The target is a DUF1971 domain-containing protein from Erythrobacteraceae.

Target sequence: MSEARLKTYRQIGPFDETSLPAGLLAEHRLKPGTWGRLEMIAGAVMLVWDDEAGGRERLSAGDIARIPPQRPHHLEPEGPFTLSIAFQRPA

Starting antibody Fv, with each chain numbered sequentially: VH: QVQLVQSGAEVRKPGASTKVSCKASGYTFTDHDIHWVRQAPGQGLEWMGIILPNIGYTTYAQKLQGRVTMTRDTSTSTVYMELSSLRSEDTAVYYCAREDIFDDDLSQPLAYWGQGTLVTVSS VL: QSVLTQPSSVSGTPGQRVTISCSGSSSIFRNHPMNWYQQLPGTAPKLLIYGNNNRLSGVPDRFSGSKSGTSASLAISGLQSEDEADYYCAANLQGDELGVFGGGTKLTVL

Predicted starting complex, target first:
């Protein structure tokens, strides 16, 4: 266990298609030094990377995505969903 | 009961440095990020930077990069802002402000502000 | 050249409704919630509105915020003399800049 340990300092959600903050559906990024942990509880969303490297990652129930600091991204829902978000920083 | 209490007014000469303190109370110091904002006389608010008090990480406005340093002391619940190579245009009131996160929105507004510290740069 | 543009001043008489606009690029307004601050003369700014349209606890309901497309607005209904202040829109921009303020609007109550 030589890797830096991440610790949750804030938890938000769960969110569904009616409660998800609108900013998550548009290009945004996390503060320097802050990671996101997106947990899919039900349904599916597409995680889309908006930087030049790009990429799309389909997340469905049970999936967990780690979002690094400062990397532009947004979510694209694929129907009804439930997800939660944790903000994490090195311990 | 959340309070941010800043150090007193300062007069400095051009080329000097100033270091303003901001002591936080009434909450868990490491749970909320602290911003610094300044206001020149008769002018608007200008964002200077942020410090993440749990890990000490900082990000500064590009215009101030290289002249500003923000630090914190978790044992005294205090943040510091130091500005070097002062110029007359750095004359301003300097504020610390605490960021909040509201559950229904990720706006991260500045809900609590210090009283402000006037720094005057004159020859 | 400010990323968020506000009129320099607005005025109204007691009891009127006034609006203060804040404009910027479509990416700012699509990607970032807008907050509004009041600064009474000689005092620190105070948060009024967060997340486009949410009033902070204790803020009178005659203050309201809205956002659309490339602009946001702060509306003050039933204008009172104590509303005379400077007003700033602000956004948390992610990445290299984590805060930006509009240039401010001086509201004069005649």
């Amino acid at each position: 266990m030589s890797e830096a340990r991440l610790k949750t300092y804030r938890q938000i959600g769960p969110f569904d298609e009616t409660s998800l903050p609108a900013g998550l559906l548009a290009e945004h990024r996390l503060k320097p030094g802050t990671w996101g942990r997106l947990e899919m509880i039900a349904g599916a969303v597409m995680l889309v990377w908006d930087d030049e490297a790009g990429g799309r990652e389909r997340l469905s129930a049970g999936d967990i995505a780690r979002i690094p600091p400062q990397r532009p991204h947004h979510l694209e829902p694929e129907g009804p969903f439930t997800l939660s978000i944790a903000f994490q920083r090195p311990a | 009961q959340v309070q941010l209490v800043q150090s007193g007014a300062e007069v400095r000469k051009p080329g000097a440095s100033t270091k303003v303190s901001c002591k936080a109370s009434g909450y868990t110091f490491t749970d909320h990020d602290i911003h610094w904002v300044r206001q020149a006389p008769g002018q608007g608010l200008e964002w200077m930077g942020i410090i993440l008090p749990n890990i000490g990480y900082t990000t500064y406005a590009q215009k101030l990069q290289g002249r500003v340093t923000m630090t914190r002391d978790t044992s005294t619940s205090t943040v510091y802002m130091e500005l070097s190579s002062l110029r007359s245009e750095d004359t301003a009131v300097y504020y610390c402000a605490r960021e909040d996160i509201f559950d229904d929105d990720l706006s991260q507004p500045l809900a609590y502000w210090g009283q402000g510290t006037l720094v005057t740069v004159s020859s | 050249q400010s990323v968020l543009t506000q009129p320099s001043s607005v005025s109204g008489t007691p009891g009127q409704r006034v609006t203060i606009s804040c404009s910027g690029s479509s990416s700012i307004f699509r990607n970032h919630p807008m907050n509004w601050y009041q600064q009474l003369p000689g005092t620190a700014p105070k948060l009024l509105i967060y997340g486009n349209n949410n009033r902070l606890s204790g803020v009178p309901d005659r203050f309201s915020g809205s956002k659309s497309g490339t602009s946001a607005s702060l509306a003050i209904s039933g204008l009172q003399s104590e509303d005379e202040a400077d007003y700033y829109c602000a956004a948390n921009l992610q990445g290299d800049e984590l805060g930006v303020f509009g240039g401010g609007t001086k509201l004069t109550v005649l």

All structures and binding outcomes here are predictions from modeled complexes, not measurements.

Heavy Ile50 rests against the target's Lys31. Would heavy Ile50→Tyr give a firmer hold? No, the predicted hold is weaker. The model finds no reliable pose, perhaps because the ring crowds the lysine. The starting design remains the parent sequence, which changes only when a step improves on it.

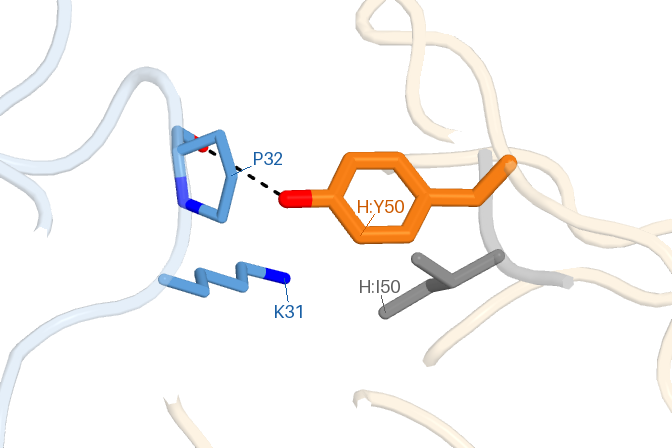
Heavy Ile50→Tyr beside Lys31 and Pro32, with the old side chain gray, the new one orange and target residues blue. Here and below, any dashes link polar atoms that lie close in one sampled model; a bond that most other predictions lack is treated as absent in the text.

Heavy Asp33 forms salt bridges with the target's Lys31 and Arg89. What does heavy Asp33→Pro do to binding? It severely impairs predicted binding, and the placement becomes uncertain. Proline cannot pair with either positive charge and may also distort the loop.

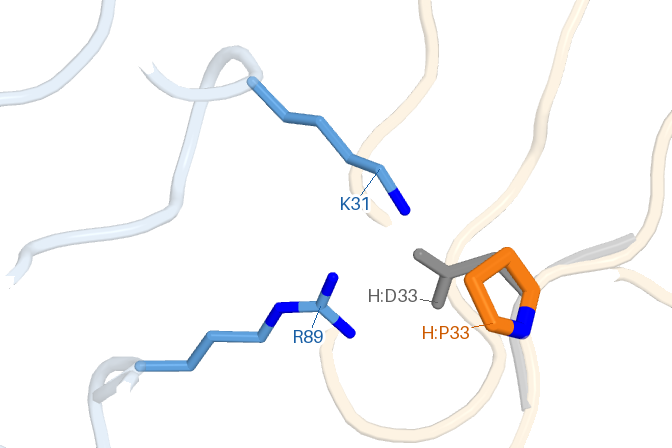
Heavy Asp33→Pro, overlaid on the parent's pose, near target Lys31 and Arg89.

Heavy Glu99 also pairs with the target's Lys31. Does heavy Glu99→Asp raise, lower or preserve binding? It lowers predicted binding, leaving no dependable pose. Aspartate keeps the charge but is one carbon shorter, so reach probably matters.

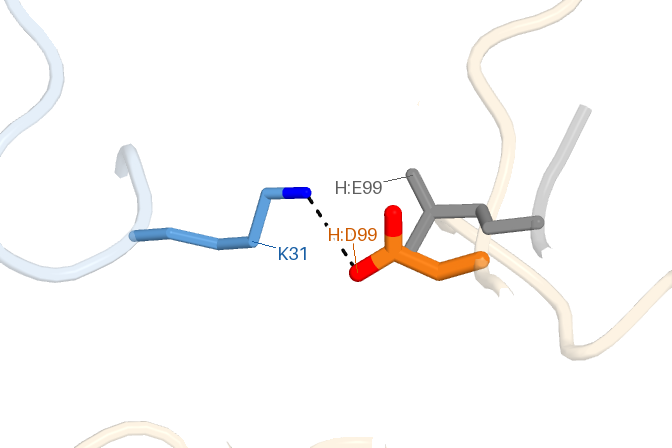
Heavy Glu99→Asp beside target Lys31.

Heavy Leu52 lies against the target's Arg89. Would heavy Leu52→Val tighten the grip? No, the modeled grip loosens, with no clear placement. Valine, shorter and branched nearer the backbone, may fit this surface less well.

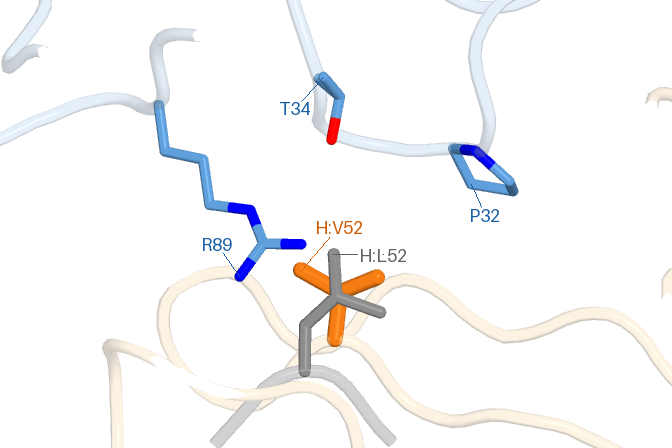
Heavy Leu52→Val near target Pro32, Thr34 and Arg89.

What happens with heavy Glu99→Trp / light Asp96→His, which replaces that partner of target Lys31 and a residue grazing target Gln70? Predicted binding suffers, and the pose is unresolved. Losing the salt bridge is a plausible cause, though either swap could contribute.

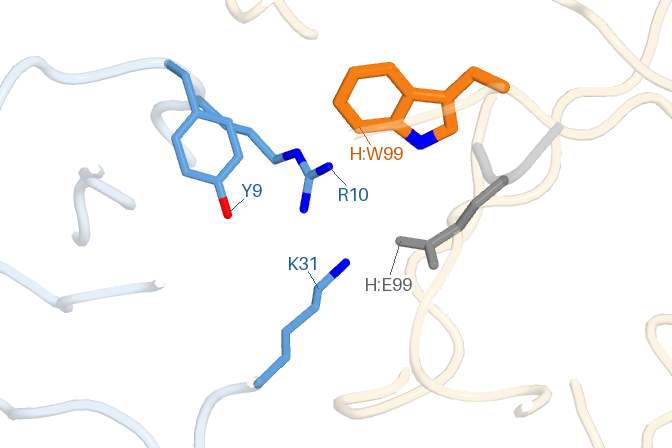
Heavy Glu99→Trp near target Tyr9, Arg10 and Lys31.

Consider light Gly95→Val, where glycine only brushes the target's Arg29, Pro32 and Gln70. Which way does binding move? Predicted binding stays about level. Valine settles against Arg29, light Asn31 meets target Ala26, and a backbone hydrogen bond with target Arg10 passes from heavy Asp31 to heavy Phe102. These changes bring no clear gain, so the swap is not kept.

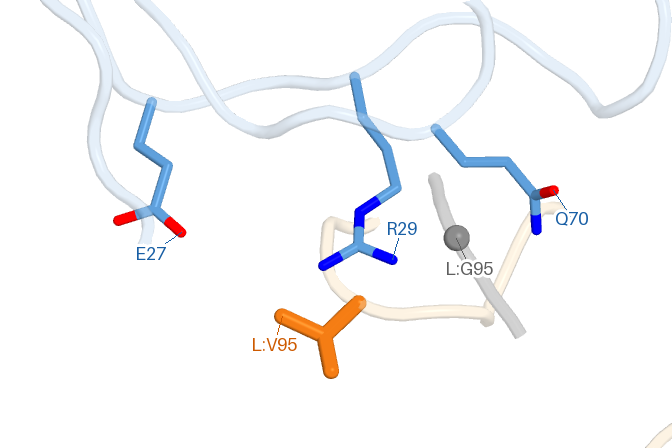
Light Gly95→Val near target Glu27, Arg29 and Gln70.

Light Arg30 skims the target's Ala26, and light Gly95 and Asp96 make the faint contacts just described. Would light Arg30→Ser / Gly95→Ile / Asp96→Leu hold more firmly? No, about as firmly as before in the model, so the parent sequence stands. On the target, the serine still skims Ala26, the isoleucine meets Glu27 and the leucine grazes Arg29, while Ile12 loses heavy Leu106. This edge of the interface seems tolerant.

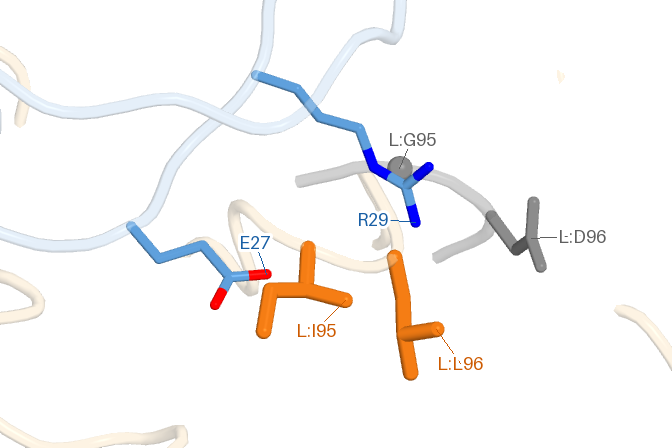
Light Gly95→Ile / Asp96→Leu near target Glu27 and Arg29, with the old binder overlaid on the new pose.

Heavy Leu52 leans on target Arg89, heavy Asn54 hydrogen-bonds to it, and heavy Tyr57 covers target Pro32. How does heavy Leu52→Trp / Asn54→Asp / Tyr57→Leu affect binding? It impairs predicted binding, and no trustworthy pose emerges. Aspartate might suit an arginine, but changing so much of the loop's shape at once hides each swap's effect.

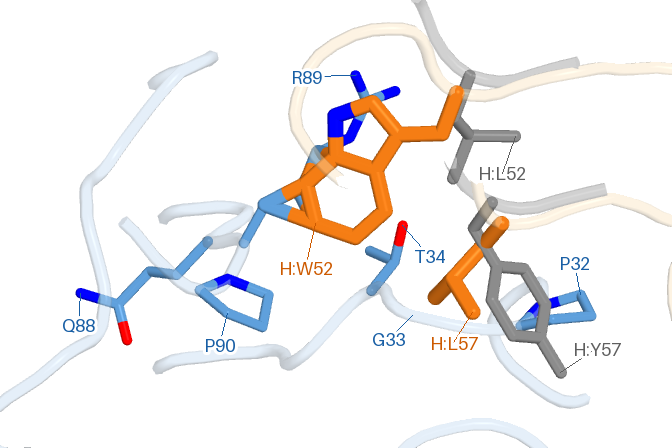
Heavy Leu52→Trp / Tyr57→Leu near target Pro32, Gly33, Arg89 and their neighbors.

Neither heavy Asp105 nor light Met34 touches the target consistently. Does heavy Asp105→Val / light Met34→Ile raise, lower or preserve binding? It raises predicted binding, and this becomes the parent sequence. Valine nestles against the target's Ile12 and Phe87, while heavy Leu106 shifts from target Ile12 and Pro21 to Gly23 and His28. Light Ile34 makes no lasting contact. A nonpolar side chain probably suits this greasy patch better than a charge, although the swaps are not separated.

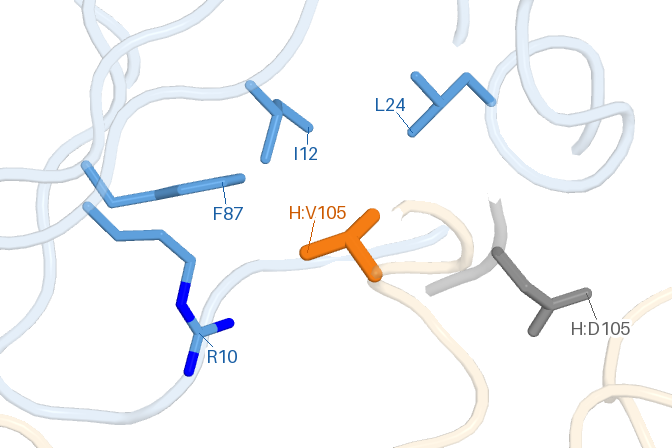
Heavy Asp105→Val near target Arg10, Ile12, Leu24 and Phe87, with the old binder overlaid on the new pose.

With heavy Val105 now against target Ile12 and Phe87, would heavy Val105→Ser strengthen the hold? No, the computed hold weakens and the pose becomes doubtful. Serine is small and polar, so this supports the idea that nonpolar bulk helps here.

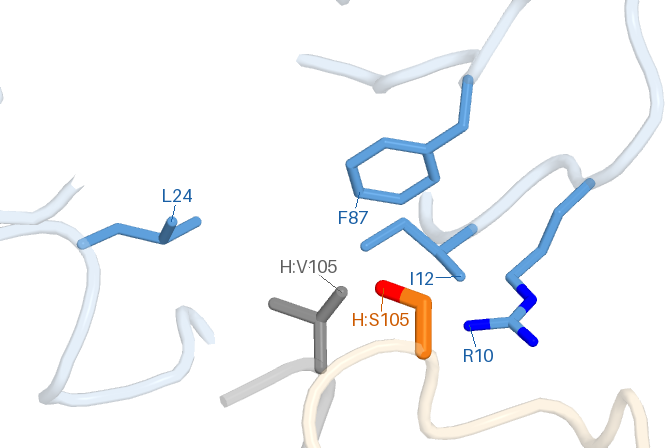
Heavy Val105→Ser near target Arg10, Ile12, Leu24 and Phe87.

Heavy Ile101 touches the target's Arg10, while heavy Ser107 and light Glu97 have no regular partners. What does heavy Ile101→Phe / heavy Ser107→Asp / light Glu97→Gln do? It greatly enhances predicted binding, and all three swaps join the parent sequence. Phenylalanine spans the target's Tyr9 and Arg10, glutamine reaches target Pro32, and heavy Asp107 finds no stable partner.

Nearby, heavy Asp103 meets target Ile12 and heavy Gln108 meets target Arg10. Heavy Val105 leaves its greasy patch, and heavy Leu106 leaves target Gly23. An aromatic ring is a natural companion for tyrosine and arginine, but the credit belongs to the three swaps together.

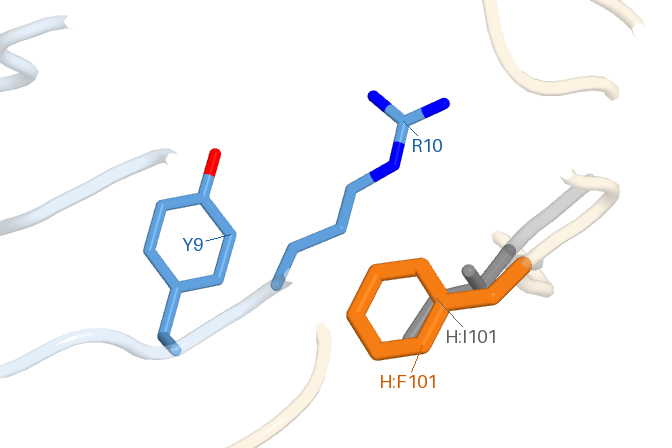
Heavy Ile101→Phe beside target Tyr9 and Arg10.

Consider heavy Asp103→Glu, at the residue now touching target Ile12. Does binding rise, fall or hold? Predicted binding rises sharply, giving a new parent sequence. The backbone of Glu103 hydrogen-bonds to that of target Gly13. Heavy Thr30 gains a backbone hydrogen bond with target Arg89, and heavy Asp31 and Asp33 press against target Tyr9 and Lys31, respectively.

In exchange, target Arg89 loses its contact with heavy Leu52 and its hydrogen bond with heavy Asn54, and heavy Ile55 leaves target Gly33. The charge is unchanged, so the longer side chain may let the loop settle differently, though the contacts do not show how.

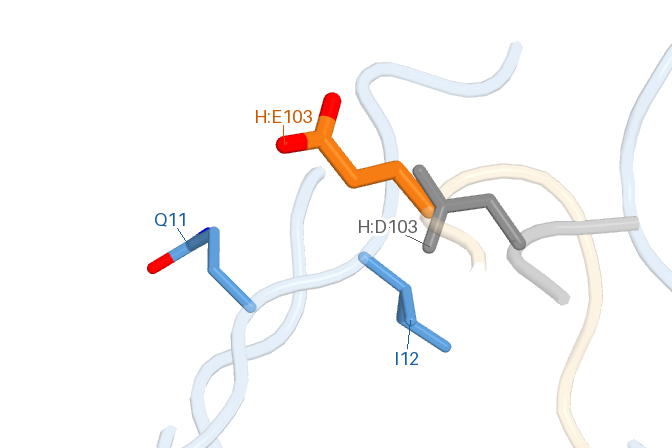
Heavy Asp103→Glu near target Gln11 and Ile12.

Heavy Leu52 now lies on target Lys31 and Pro32, heavy Glu99 still pairs with that lysine, and light Asn31 bonds backbone to backbone with target Gly23. Would heavy Leu52→Ile / heavy Glu99→Ser / light Asn31→Val hold more firmly? No, far less firmly in the prediction, with no convincing pose. Serine cannot supply the salt bridge, which fits the earlier losses at heavy position 99, but the other swaps may share the blame.

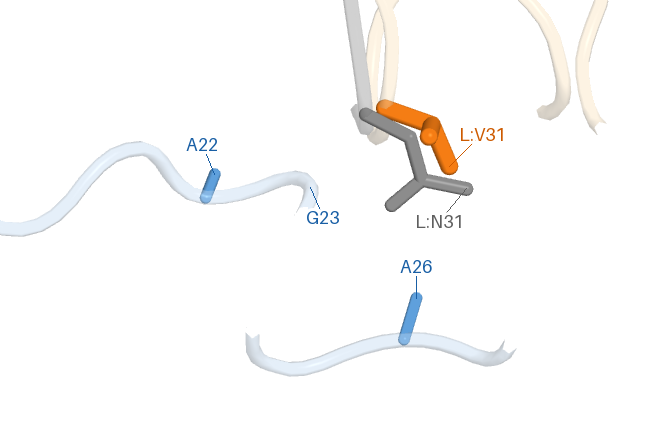
Light Asn31→Val, overlaid on the parent's pose, near target Ala22, Gly23 and Ala26.

Heavy Ile55 sits on target Pro32, and light Arg30 just reaches target Ala22. What is the effect of heavy Ile55→Val / light Arg30→Met? Predicted binding is impaired. Methionine keeps the faint contact, but valine only brushes target Gly33. Heavy Thr30 loses its bond with target Arg89, and heavy Asp33 no longer presses on target Lys31. Valine may be too short to cover the proline, though it is not tested alone.

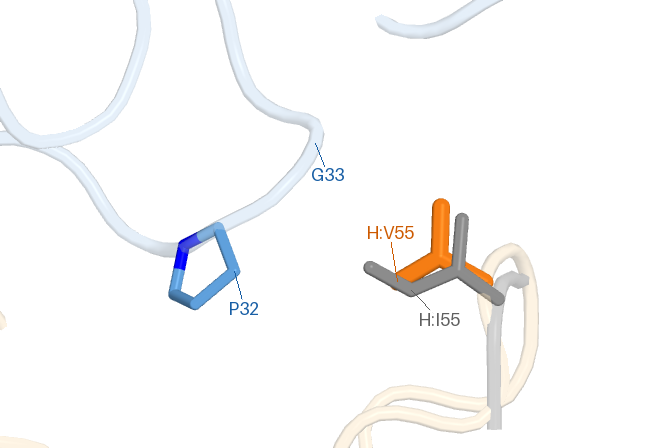
Heavy Ile55→Val near target Pro32 and Gly33.

Heavy Phe101 lies across target Tyr9 and Arg10, and heavy Phe102 grazes target Ile12. Does heavy Phe101→Val / Phe102→Trp raise, lower or preserve binding? It lowers predicted binding steeply. Valine keeps only Arg10, and tryptophan finds no lasting contact. The binder shifts, undoing the contacts that heavy Thr30, Asp31 and Asp33 had gained. The missing ring at heavy position 101 is a likely contributor.

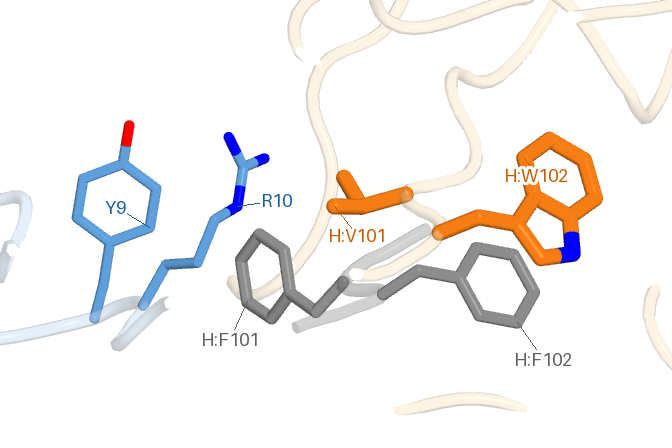
Heavy Phe101→Val / Phe102→Trp near target Tyr9 and Arg10.

Heavy Glu103 and light Asn31 bond through their backbones to target Gly13 and Gly23, respectively, and light Gln94 rests on target Lys31. Would heavy Glu103→Ser / light Asn31→Ser / light Gln94→Asn improve the hold? No, the predicted hold is much weaker, and the binder docks differently. Heavy Ser103 makes a backbone hydrogen bond with target Lys31, light Ser31 makes one with target Arg29, and light Asn94 has no steady partner. Side chains may help position a loop even where the backbone does the bonding.

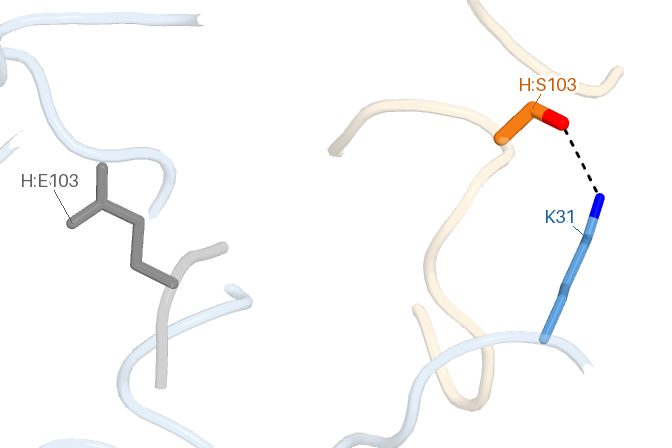
Heavy Glu103→Ser near target Lys31, with the old binder overlaid on the new pose.

What does heavy Phe101→Asp / Phe102→Met / Asp104→Met do, replacing the ring on target Tyr9 and Arg10, its neighbor grazing target Ile12, and an aspartate brushing target Phe15 and Pro21? It badly impairs predicted binding. Asp101 forms a salt bridge with target Arg10 and Met104 makes a backbone hydrogen bond with it, while Met102 has no consistent contact. The pose slides, restoring the older contacts of heavy Leu52, Asn54 and Ile55 at the expense of the newer ones of heavy Thr30, Asp31 and Asp33. A new charge pair apparently cannot make up for what these swaps remove.

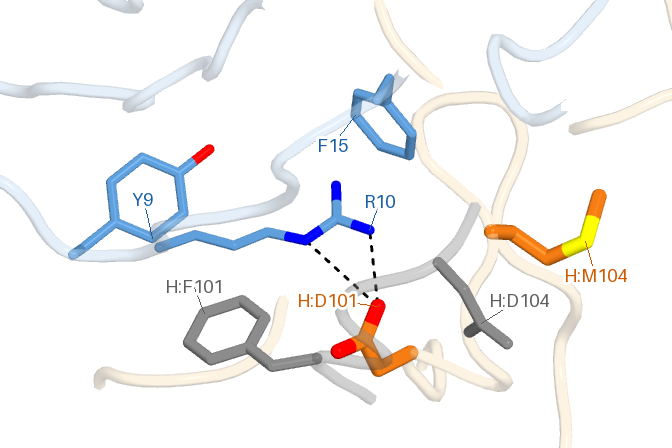
Heavy Phe101→Asp / Asp104→Met near target Tyr9, Arg10 and Phe15.

The best design overall carries heavy Ile101→Phe / Asp103→Glu / Asp105→Val / Ser107→Asp and light Met34→Ile / Glu97→Gln. It is predicted to bind far better than the start, with a confidently modeled interface.

Its sequence is: VH: QVQLVQSGAEVRKPGASTKVSCKASGYTFTDHDIHWVRQAPGQGLEWMGIILPNIGYTTYAQKLQGRVTMTRDTSTSTVYMELSSLRSEDTAVYYCAREDFFEDVLDQPLAYWGQGTLVTVSS VL: QSVLTQPSSVSGTPGQRVTISCSGSSSIFRNHPINWYQQLPGTAPKLLIYGNNNRLSGVPDRFSGSKSGTSASLAISGLQSEDEADYYCAANLQGDQLGVFGGGTKLTVL

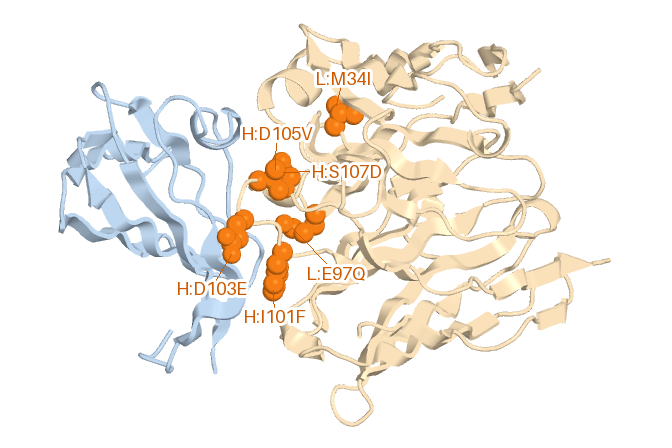
The whole final complex, with the target pale blue, the binder pale orange and side chains that differ from the start as orange spheres.

So what does this target want? The predictions favor acidic partners for its basic residues: heavy Asp33 for Lys31 and Arg89, and the full reach of heavy Glu99 for Lys31. Heavy Asp31 also pairs with target Lys7. Around target Pro32, they favor keeping the nonpolar cover of heavy Leu52, Ile55 and Tyr57.

In the third heavy-chain loop, the favored designs have an aromatic ring at 101 against target Tyr9 and Arg10, and glutamate rather than aspartate at 103, beside target Gly13. Heavy Leu106 covers target Pro21, Leu24 and Phe87. Valine is favored over serine at heavy 105, although its final contact is a backbone hydrogen bond with target Arg10.

The predictions argue against removing or shortening the acids around target Lys31, putting tyrosine at heavy 50, trimming heavy Leu52, or giving up the ring at heavy 101. Light positions 95 and 96 accept nonpolar swaps, but with no clear predicted reward.